# Reading an Interface One Mutation at a Time: A Nanobody on a Receiver Domain

The target is a response regulator receiver domain-containing protein from Marinilabilia. Receiver domains are signalling modules, best known from bacteria, that are switched by phosphorylation of an aspartate.

Target sequence: MTEKRTSILICEDDRLMAEIAEQVLSDDTCELTVVENGALAIDELRKRAYDLVITDAVMPERSGLEVTTFIRRHQRLNTPVLMLSGISDLKYVREAKERGVNDFLSKPFSAERLRRKVSQLLKKNLFVSSGLVV

The binder is a nanobody, a single antibody domain that makes contact mainly through three loops, CDR1, CDR2 and CDR3.

Starting design: QVQLVESGGGLVQAGGSLRLSCAASGYVGRISRMGWFRQAPGKEREGVAAMVLVVDAMLYADSVKGRFTISRDKGKNTVYLQMDSLKPEDTATYYCAALSRTDERRYQWHWGQGTQVTVSS

Co-folded model of the target and the binder:
Amino acid sequence: MTEKRTSILICEDDRLMAEIAEQVLSDDTCELTVVENGALAIDELRKRAYDLVITDAVMPERSGLEVTTFIRRHQRLNTPVLMLSGISDLKYVREAKERGVNDFLSKPFSAERLRRKVSQLLKKNLFVSSGLVV
Amino acid sequence: QVQLVESGGGLVQAGGSLRLSCAASGYVGRISRMGWFRQAPGKEREGVAAMVLVVDAMLYADSVKGRFTISRDKGKNTVYLQMDSLKPEDTATYYCAALSRTDERRYQWHWGQGTQVTVSS
């Protein structure tokens, strides 16, 4: 009867971007938790497990890289991490991958691109198939 | 509670067009997405088109891209599905659907009663 919902943590300090990501990813099979900075993201990671973390690269308090490092080094988890970035610096991308970021999505992004990246990382057909996911 | 009222279905010849509309009422302030699903006899219900309301982003199933267009009235909770170049394979019951937030983190679909679209050869 009760199905386990996919749990996604969204870390984004821009309120409009956070609302966009939330609405684009909303689905009746998901739980979405939105936090406005990296410190709050770390607090959430201590409270419960997540199936995916979506984080902005640059945030107050803790960066997306620091959130990723917390997951990989302190929690020792392989939770998928999608980084949202307006940064095209190849050195930054290389460092982020080394710290354990799984994929990137450049800003600005379309709803379709965000949904496709999330579906790939979750290994679930949530958004673009013929089922109940649109 | 969200209530959805659909209209515009009917019988049309292949190659023809239909326009579906759906008005949402009730507790509409938490709707994140509105769209259309369809179900043909013996098949699973499938998504057809949807709009993410905060940015008016339009999503389409591959089978209808280029033939169907979702739109809405700005400032209203009414969505439309313009269906052009209809094929017999488009024959189905079409359901308006709205996804709304039910609590801090969870969402639920609300469904219309459905409207029949029949495309004859």

Residues are numbered sequentially along each chain shown, not by an antibody scheme. All structures here, and all gains, losses and ties, are computed estimates, not measurements.

In the starting model, CDR2 lays Val52, Val54 and Val55 against a helical face of the target that includes Glu19, Ile20 and Gln23. In CDR1, Ser32 and Arg33 reach Gln23 and Ser26. CDR3 covers a notably acidic stretch: binder Arg101 pairs with target Glu22, and binder Arg106 with target Glu31, while Leu99, Tyr107 and Trp109 sit around Ser26, Asp27 and Asp28. Framework residues Phe37 and Gly47 touch the target's C-terminal tail.

Each round changes one or two binder residues in the current lead. Try to guess the result once you know what the old residues touch.

## Round 1: L99Y/E104M

Both mutations fall in CDR3. Leu99 sits against target Ser26 and Asp27, while Glu104 only grazes Leu32. Tyrosine brings a larger, polar ring; methionine replaces a charge with a greasy chain.

The double mutant ranks far worse, and the starting design remains the current lead. The model finds no reliable placement for it, so there are no new contacts to read. The added bulk at 99 may be hard to fit, but the pair cannot say which mutation does the harm.

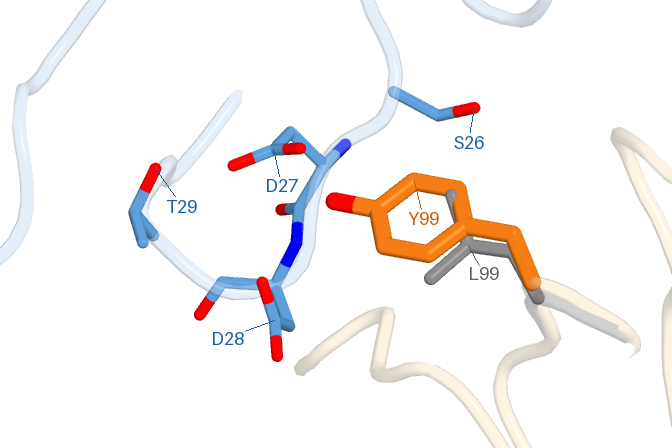
L99Y laid onto the earlier design's pose, with the old side chain gray, the new one orange, and target Ser26, Asp27, Asp28 and Thr29 blue. Each close-up shows one of several predicted models, with close polar atoms joined by dashes; the text follows the consensus of the predictions, so the two can differ.

## Round 2: S32I/L53T

Ser32, in CDR1, rests on target Gln23 and hydrogen-bonds to Ser26. Leu53, in CDR2, makes only marginal contact with Gln23. One mutation swaps polar for greasy, the other greasy for polar.

Predicted binding is far weaker, and the current lead stands. The variant has no trustworthy pose. Isoleucine cannot replace serine's side-chain hydrogen bond, which may contribute, though L53T is not ruled out.

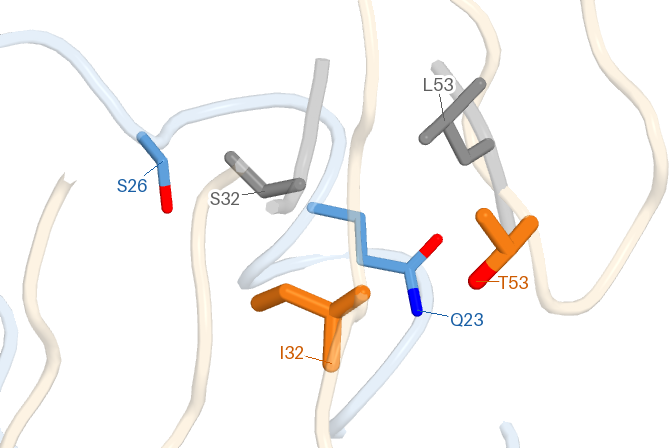
S32I and L53T in close-up, with target Gln23 and Ser26.

## Round 3: R33A/L53T

Arg33, in CDR1, hydrogen-bonds to the target's backbone at Gln23, Val24, Ser26 and Val134, and to Ser26 itself. It also lies near the like-charged Arg115. Leu53 again has only its slight contact with Gln23.

This combination is predicted to be severely damaging, and the lead does not change. No dependable pose emerges. Alanine is too short and nonpolar to make arginine's hydrogen bonds, a likely part of the loss, but the two mutations are not separated.

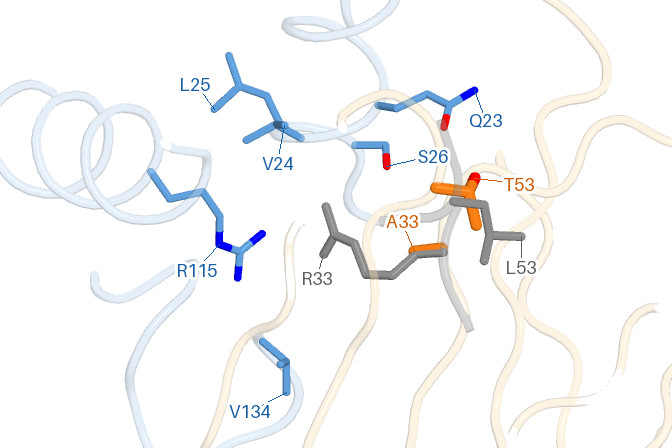
R33A and L53T laid onto the earlier design's pose, with target Gln23, Val24, Leu25, Ser26, Arg115 and Val134.

## Round 4: L99R/Y107P

Leu99 contacts target Ser26 and Asp27. Tyr107, also in CDR3, hydrogen-bonds to Glu22 and lies against Ser26, Asp27 and Leu32. The mutations offer a positive charge at 99 and a rigid, ringed backbone residue at 107.

The modelled interaction gets much weaker, so the current lead is kept. The variant's position on the target is unresolved. Proline lacks tyrosine's aromatic ring and hydroxyl, which may matter; evidently, arginine's possible attraction to Asp27 does not rescue the pair.

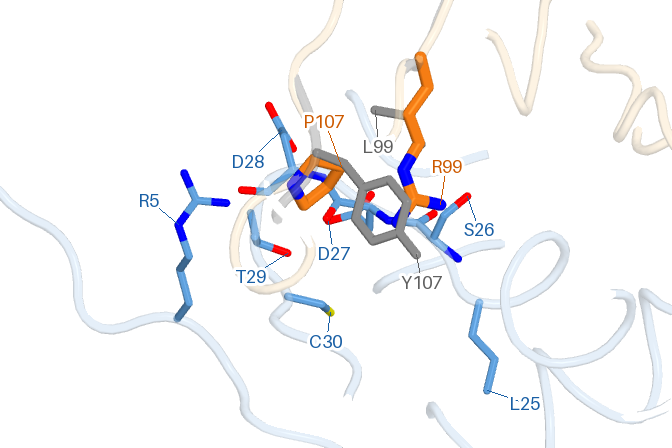
L99R and Y107P laid onto the earlier design's pose, with target Arg5, Leu25, Ser26, Asp27, Asp28, Thr29 and Cys30.

## Round 5: V54I/E104S

Val54, in CDR2, sits against target Glu19, Ile20 and Gln23, and its backbone hydrogen-bonds to Gln23. Glu104 lightly touches Leu32. Isoleucine is slightly larger than valine; serine is smaller than glutamate and uncharged.

This double mutant ranks better and becomes the current lead. Ile54 keeps every old contact and adds Leu16, while Ser104 still only brushes Leu32. Elsewhere, binder Tyr107 now also rests on Glu22. The extra greasy surface at 54 is a plausible source of the gain, but E104S arrives with it and may share the credit.

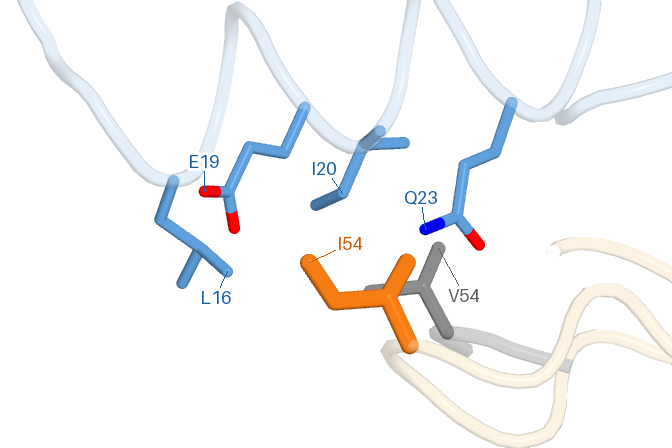
V54I in close-up, with target Leu16, Glu19, Ile20 and Gln23.

## Round 6: R106E/Q108F

Arg106, in CDR3, forms a salt bridge with target Glu31 and packs beside Arg5, whose charge matches its own. Gln108 has a glancing contact with Asp28. One mutation reverses a charge; the other introduces an aromatic ring.

The pair ranks far worse, leaving the lead from round 5 in place. Its pose is too uncertain to interpret. Glutamate would face Glu31 with the same charge, a likely cost even with Arg5 nearby, but Q108F could also contribute.

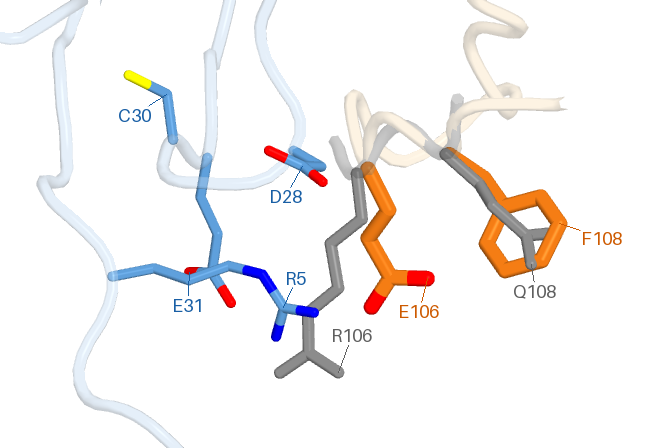
R106E and Q108F laid onto the earlier design's pose, with target Arg5, Asp28, Cys30 and Glu31.

## Round 7: A50W

Ala50, in CDR2, touches target Val134 in the C-terminal tail. This single mutation replaces one of the smallest side chains with the largest.

Predicted binding is weaker, and the current lead stays. Trp50 lies against Leu132 instead of Val134, and the neighbouring framework residue Phe37 also loses Val134. The big ring probably disturbs how the tail sits, trading contacts rather than adding them.

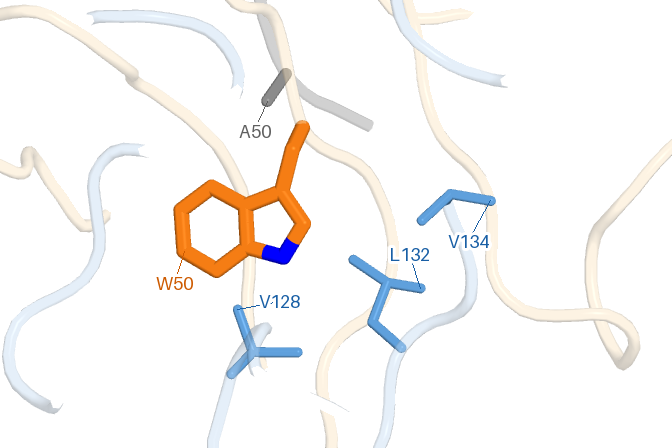
A50W in close-up, with target Val128, Leu132 and Val134.

## Round 8: I54L/R106F

Ile54 contacts target Leu16, Glu19, Ile20 and Gln23, with a backbone hydrogen bond to Gln23. Arg106 bridges to Glu31 and lies beside Arg5. Leucine keeps the size of isoleucine but changes its shape; phenylalanine removes a charge.

The modelled interaction becomes much weaker, and the lead holds. Leu54 loses Leu16 but retains the rest. Phe106 still lies against Arg5 and Glu31, though an uncharged ring cannot form the salt bridge. Ala50 also loses Val134. The missing charge pair is a reasonable suspect, but the mutations remain untested apart.

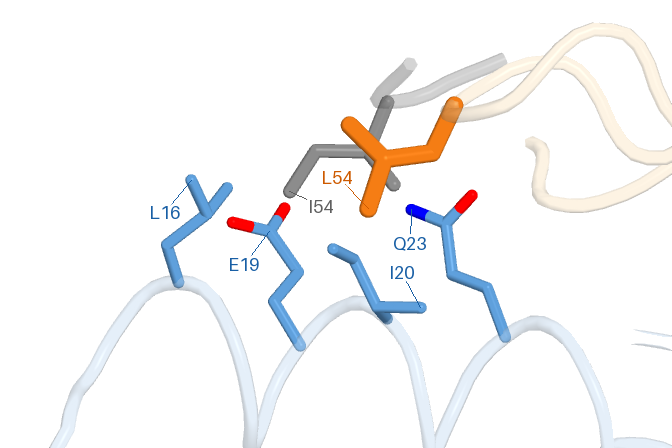
I54L in close-up, with target Leu16, Glu19, Ile20 and Gln23.

## Round 9: S32K/R33N

In the current lead, Ser32 rests on target Gln23. Arg33 hydrogen-bonds to the backbone of Gln23 and Ser26, with Arg115's like charge nearby. The mutations move the positive charge from position 33 to its neighbour.

This swap is predicted to be highly damaging, and the lead is unchanged. No convincing pose is available. Asparagine is polar but shorter than arginine, so it may not reach the same backbone; the effect of Lys32 cannot be separated.

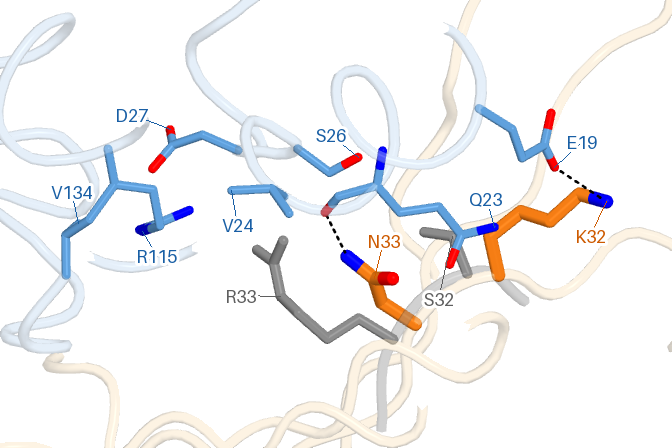
S32K and R33N in close-up, with target Glu19, Gln23, Val24, Ser26, Asp27, Arg115 and Val134.

## Round 10: S104V

Ser104, in CDR3, has only slight contact with target Leu32. Valine is a little larger and wholly nonpolar.

The single mutant ranks far worse, and the current lead remains. The model cannot place it reliably. So large a drop from so small a contact is not explained by the interface; a change in the loop itself is possible, but not shown.

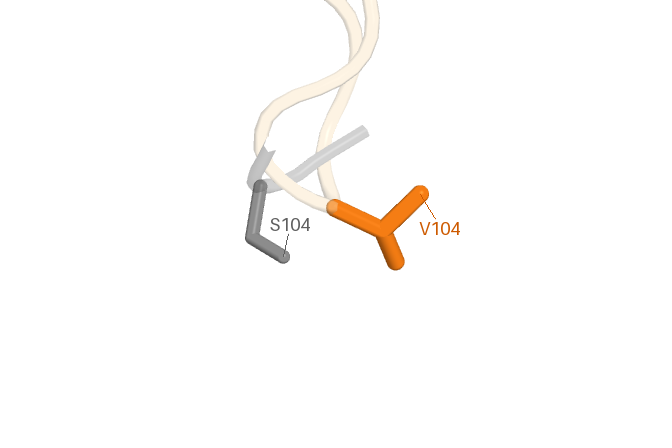
S104V laid onto the earlier design's pose, with no target residue close enough to be drawn.

## Round 11: R33K/Y107F

Arg33 hydrogen-bonds to the target backbone at Gln23 and Ser26, near like-charged Arg115. Tyr107 hydrogen-bonds to Glu22 and sits against Glu22, Ser26, Asp27 and Leu32. Lysine keeps the positive charge; phenylalanine keeps the ring but drops the hydroxyl.

Predicted binding is stronger, and this variant becomes the current lead. Lys33 hydrogen-bonds to the backbone of Val24 and Ser26 and also touches Val24. Phe107 loses Asp27 and the Glu22 hydrogen bond, but keeps its other packing and gains a backbone hydrogen bond to Arg5. Phe37 and Ala50 lose Val134. Preserving the charge and the ring may be what makes the pair workable, but the contacts do not assign the gain to either mutation.

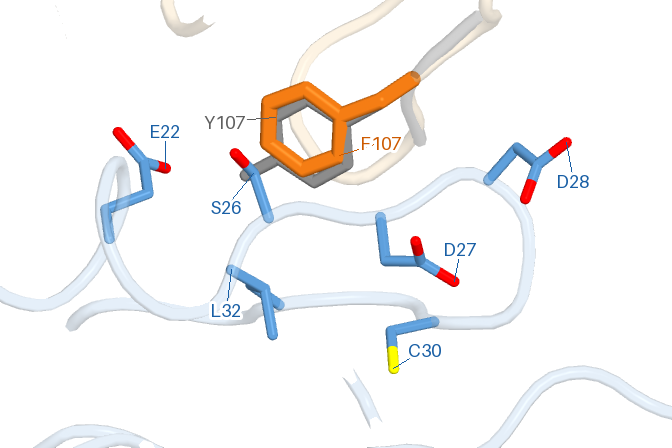
Y107F in close-up, with target Glu22, Ser26, Asp27, Asp28, Cys30 and Leu32.

## Round 12: L99W/R105H

Leu99 contacts target Ser26 and Asp27. Arg105 pairs backbone to backbone with Leu32 and rests on Leu32 and Thr33, near like-charged Arg48. Tryptophan adds a large ring system; histidine is shorter than arginine and less reliably charged.

The pair ranks far worse, so the lead from round 11 stays. Its pose is not dependable. Tryptophan's bulk may be too much at 99, although R105H could be equally responsible.

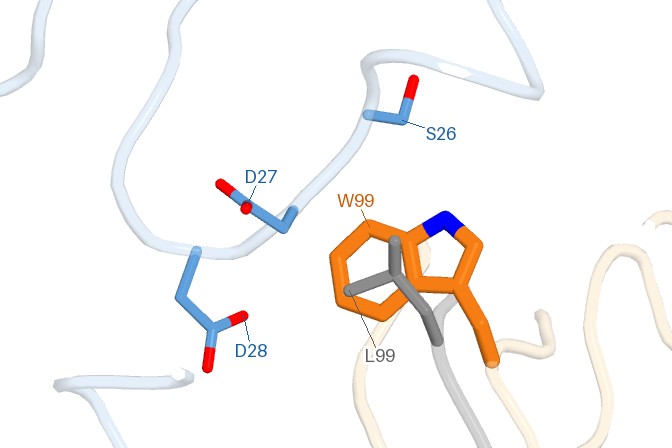
L99W in close-up, with target Ser26, Asp27 and Asp28.

## Round 13: L53S/L99D

Leu53 makes marginal contact with target Gln23, and Leu99 sits against Ser26 and Asp27. Both mutations replace greasy side chains with smaller polar ones, and the one at 99 is negatively charged.

This is predicted to be very damaging; the current lead survives. The model gives no usable pose. Asp99 would bring a negative charge towards Asp27, so repulsion is a likely contributor, with the effect of L53S unknown.

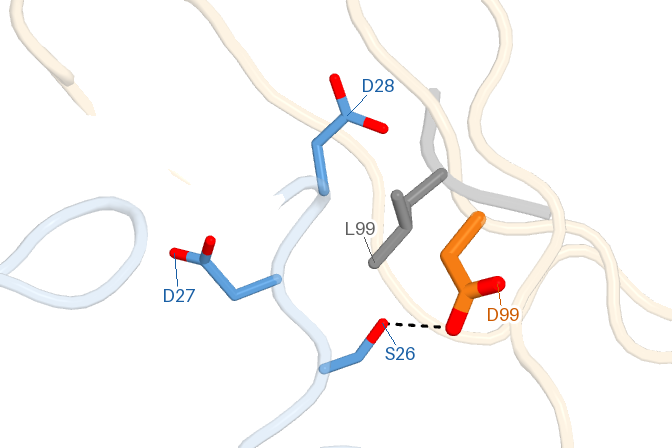
L99D in close-up, with target Ser26, Asp27 and Asp28.

## Round 14: L99F

Leu99 has the same two neighbours, target Ser26 and Asp27. Here it changes alone, to a larger aromatic side chain without a charge or hydroxyl.

The modelled interaction is much weaker, and the lead is retained. Yet Phe99 touches Ser26, Asp27 and also Asp28. Phe37 gains Ser130, and Arg105 gains a salt bridge with Glu31, while Lys33 loses its hydrogen bond to Val24's backbone. That contact tally does not explain the size of the drop; poor accommodation of the ring is only a possibility.

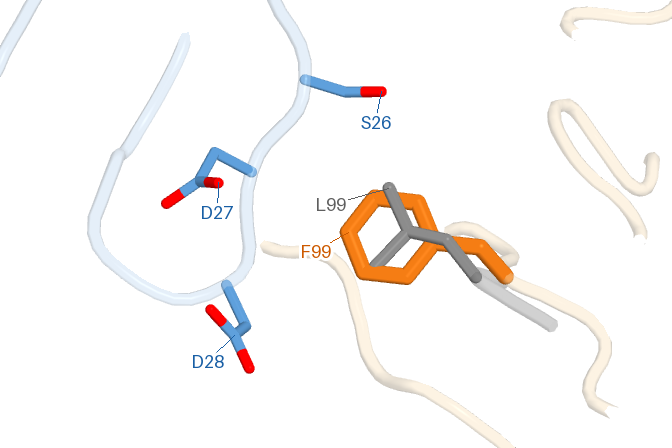
L99F in close-up, with target Ser26, Asp27 and Asp28.

## Round 15: S32N/W109N

Ser32 rests on target Gln23 and hydrogen-bonds to Ser26. Trp109, in CDR3, lies against Asp28. Asparagine is a modest polar change at 32 and a drastic reduction in size at 109.

The double mutant is predicted to be tolerated, ranking level with the current lead, which is kept. Asn32 still touches Gln23 but loses the Ser26 bond; Asn109 hydrogen-bonds to Asp28. Elsewhere, Leu59 gains Glu112, Leu99 gains Asp28, and Arg105 gains a salt bridge with Glu31. These exchanges may roughly balance.

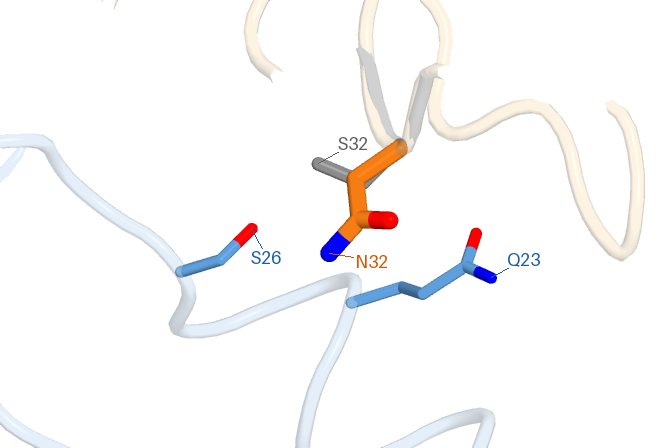
S32N in close-up, with target Gln23 and Ser26.

## Round 16: L99I

Leu99 still contacts target Ser26 and Asp27. Isoleucine is equally greasy and the same size, but branches closer to the backbone.

The mutation is predicted to be advantageous, and L99I becomes the current lead. Ile99 keeps both contacts. Ile54 picks up Leu16, while Phe107 loses Glu22. The shape of isoleucine may suit this spot better, though its direct contacts alone do not show why.

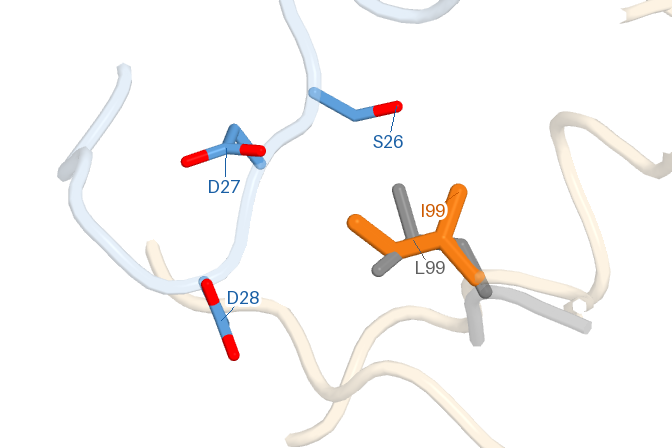
L99I in close-up, with target Ser26, Asp27 and Asp28.

## Round 17: L53V

Leu53 has slight contact with target Gln23. Valine is smaller but still greasy.

Predicted binding is essentially unchanged, and the lead from round 16 stays. Val53 gains a backbone hydrogen bond to Gln23, without a matching improvement in rank. With so little contact to begin with, the position may simply have little influence when its greasy character is kept.

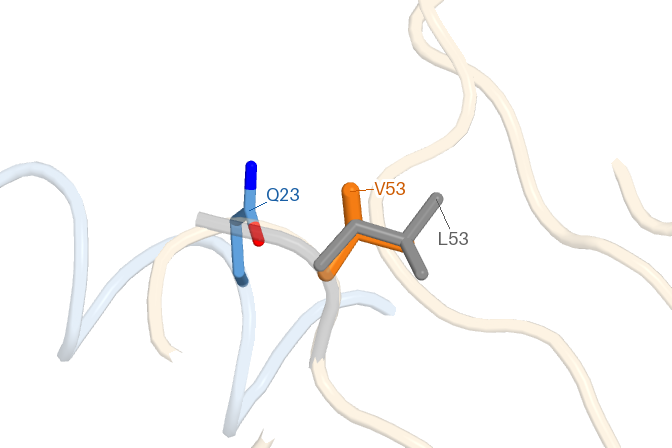
L53V in close-up, with target Gln23.

## The final design

The best design overall is the lead from round 16, carrying R33K, V54I, L99I, E104S and Y107F. It ranks far better than the starting design.

Final design: QVQLVESGGGLVQAGGSLRLSCAASGYVGRISKMGWFRQAPGKEREGVAAMVLIVDAMLYADSVKGRFTISRDKGKNTVYLQMDSLKPEDTATYYCAAISRTDSRRFQWHWGQGTQVTVSS

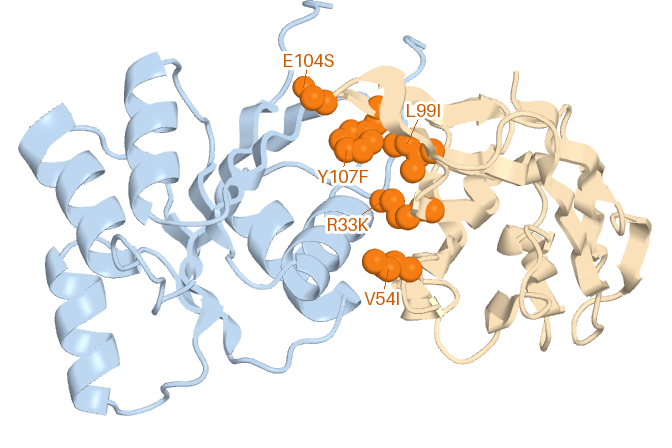
The whole final complex, with the target pale blue, the binder pale orange, and side chains that differ from the start as orange spheres.

## What this target wants from a binder

The predictions favor greasy, well-shaped side chains from CDR2 against the target's helical face. Ile54 reaches Leu16, Glu19, Ile20 and Gln23, with Val52 and Val55 alongside. Leucine at 54 appears only in a failing pair, so its own cost is unsettled. Position 50 favors a small residue: tryptophan alone is worse there.

Position 99 is the most thoroughly probed. It favors a compact, branched, greasy side chain, with isoleucine ahead of leucine. Phenylalanine fails alone, while tyrosine, tryptophan, arginine and aspartate fail in pairs.

Opposite Glu22 and Glu31, the predictions favor positive charge: Arg101 pairs with the first, Arg105 and Arg106 with the second. Replacements at 105 and 106 fail, though always with a partner mutation. Adding negative charge near this acidic patch looks unwise.

At 33, a long, positively charged side chain that can reach the target's backbone seems best, and at 107 an aromatic ring; lysine and phenylalanine succeed there together, so their shares are unknown. Position 104 accepts serine but not valine, for reasons the contacts do not reveal. Positions 32 and 109 accept asparagine as a pair, and 53 accepts valine, so these look like the places with more freedom.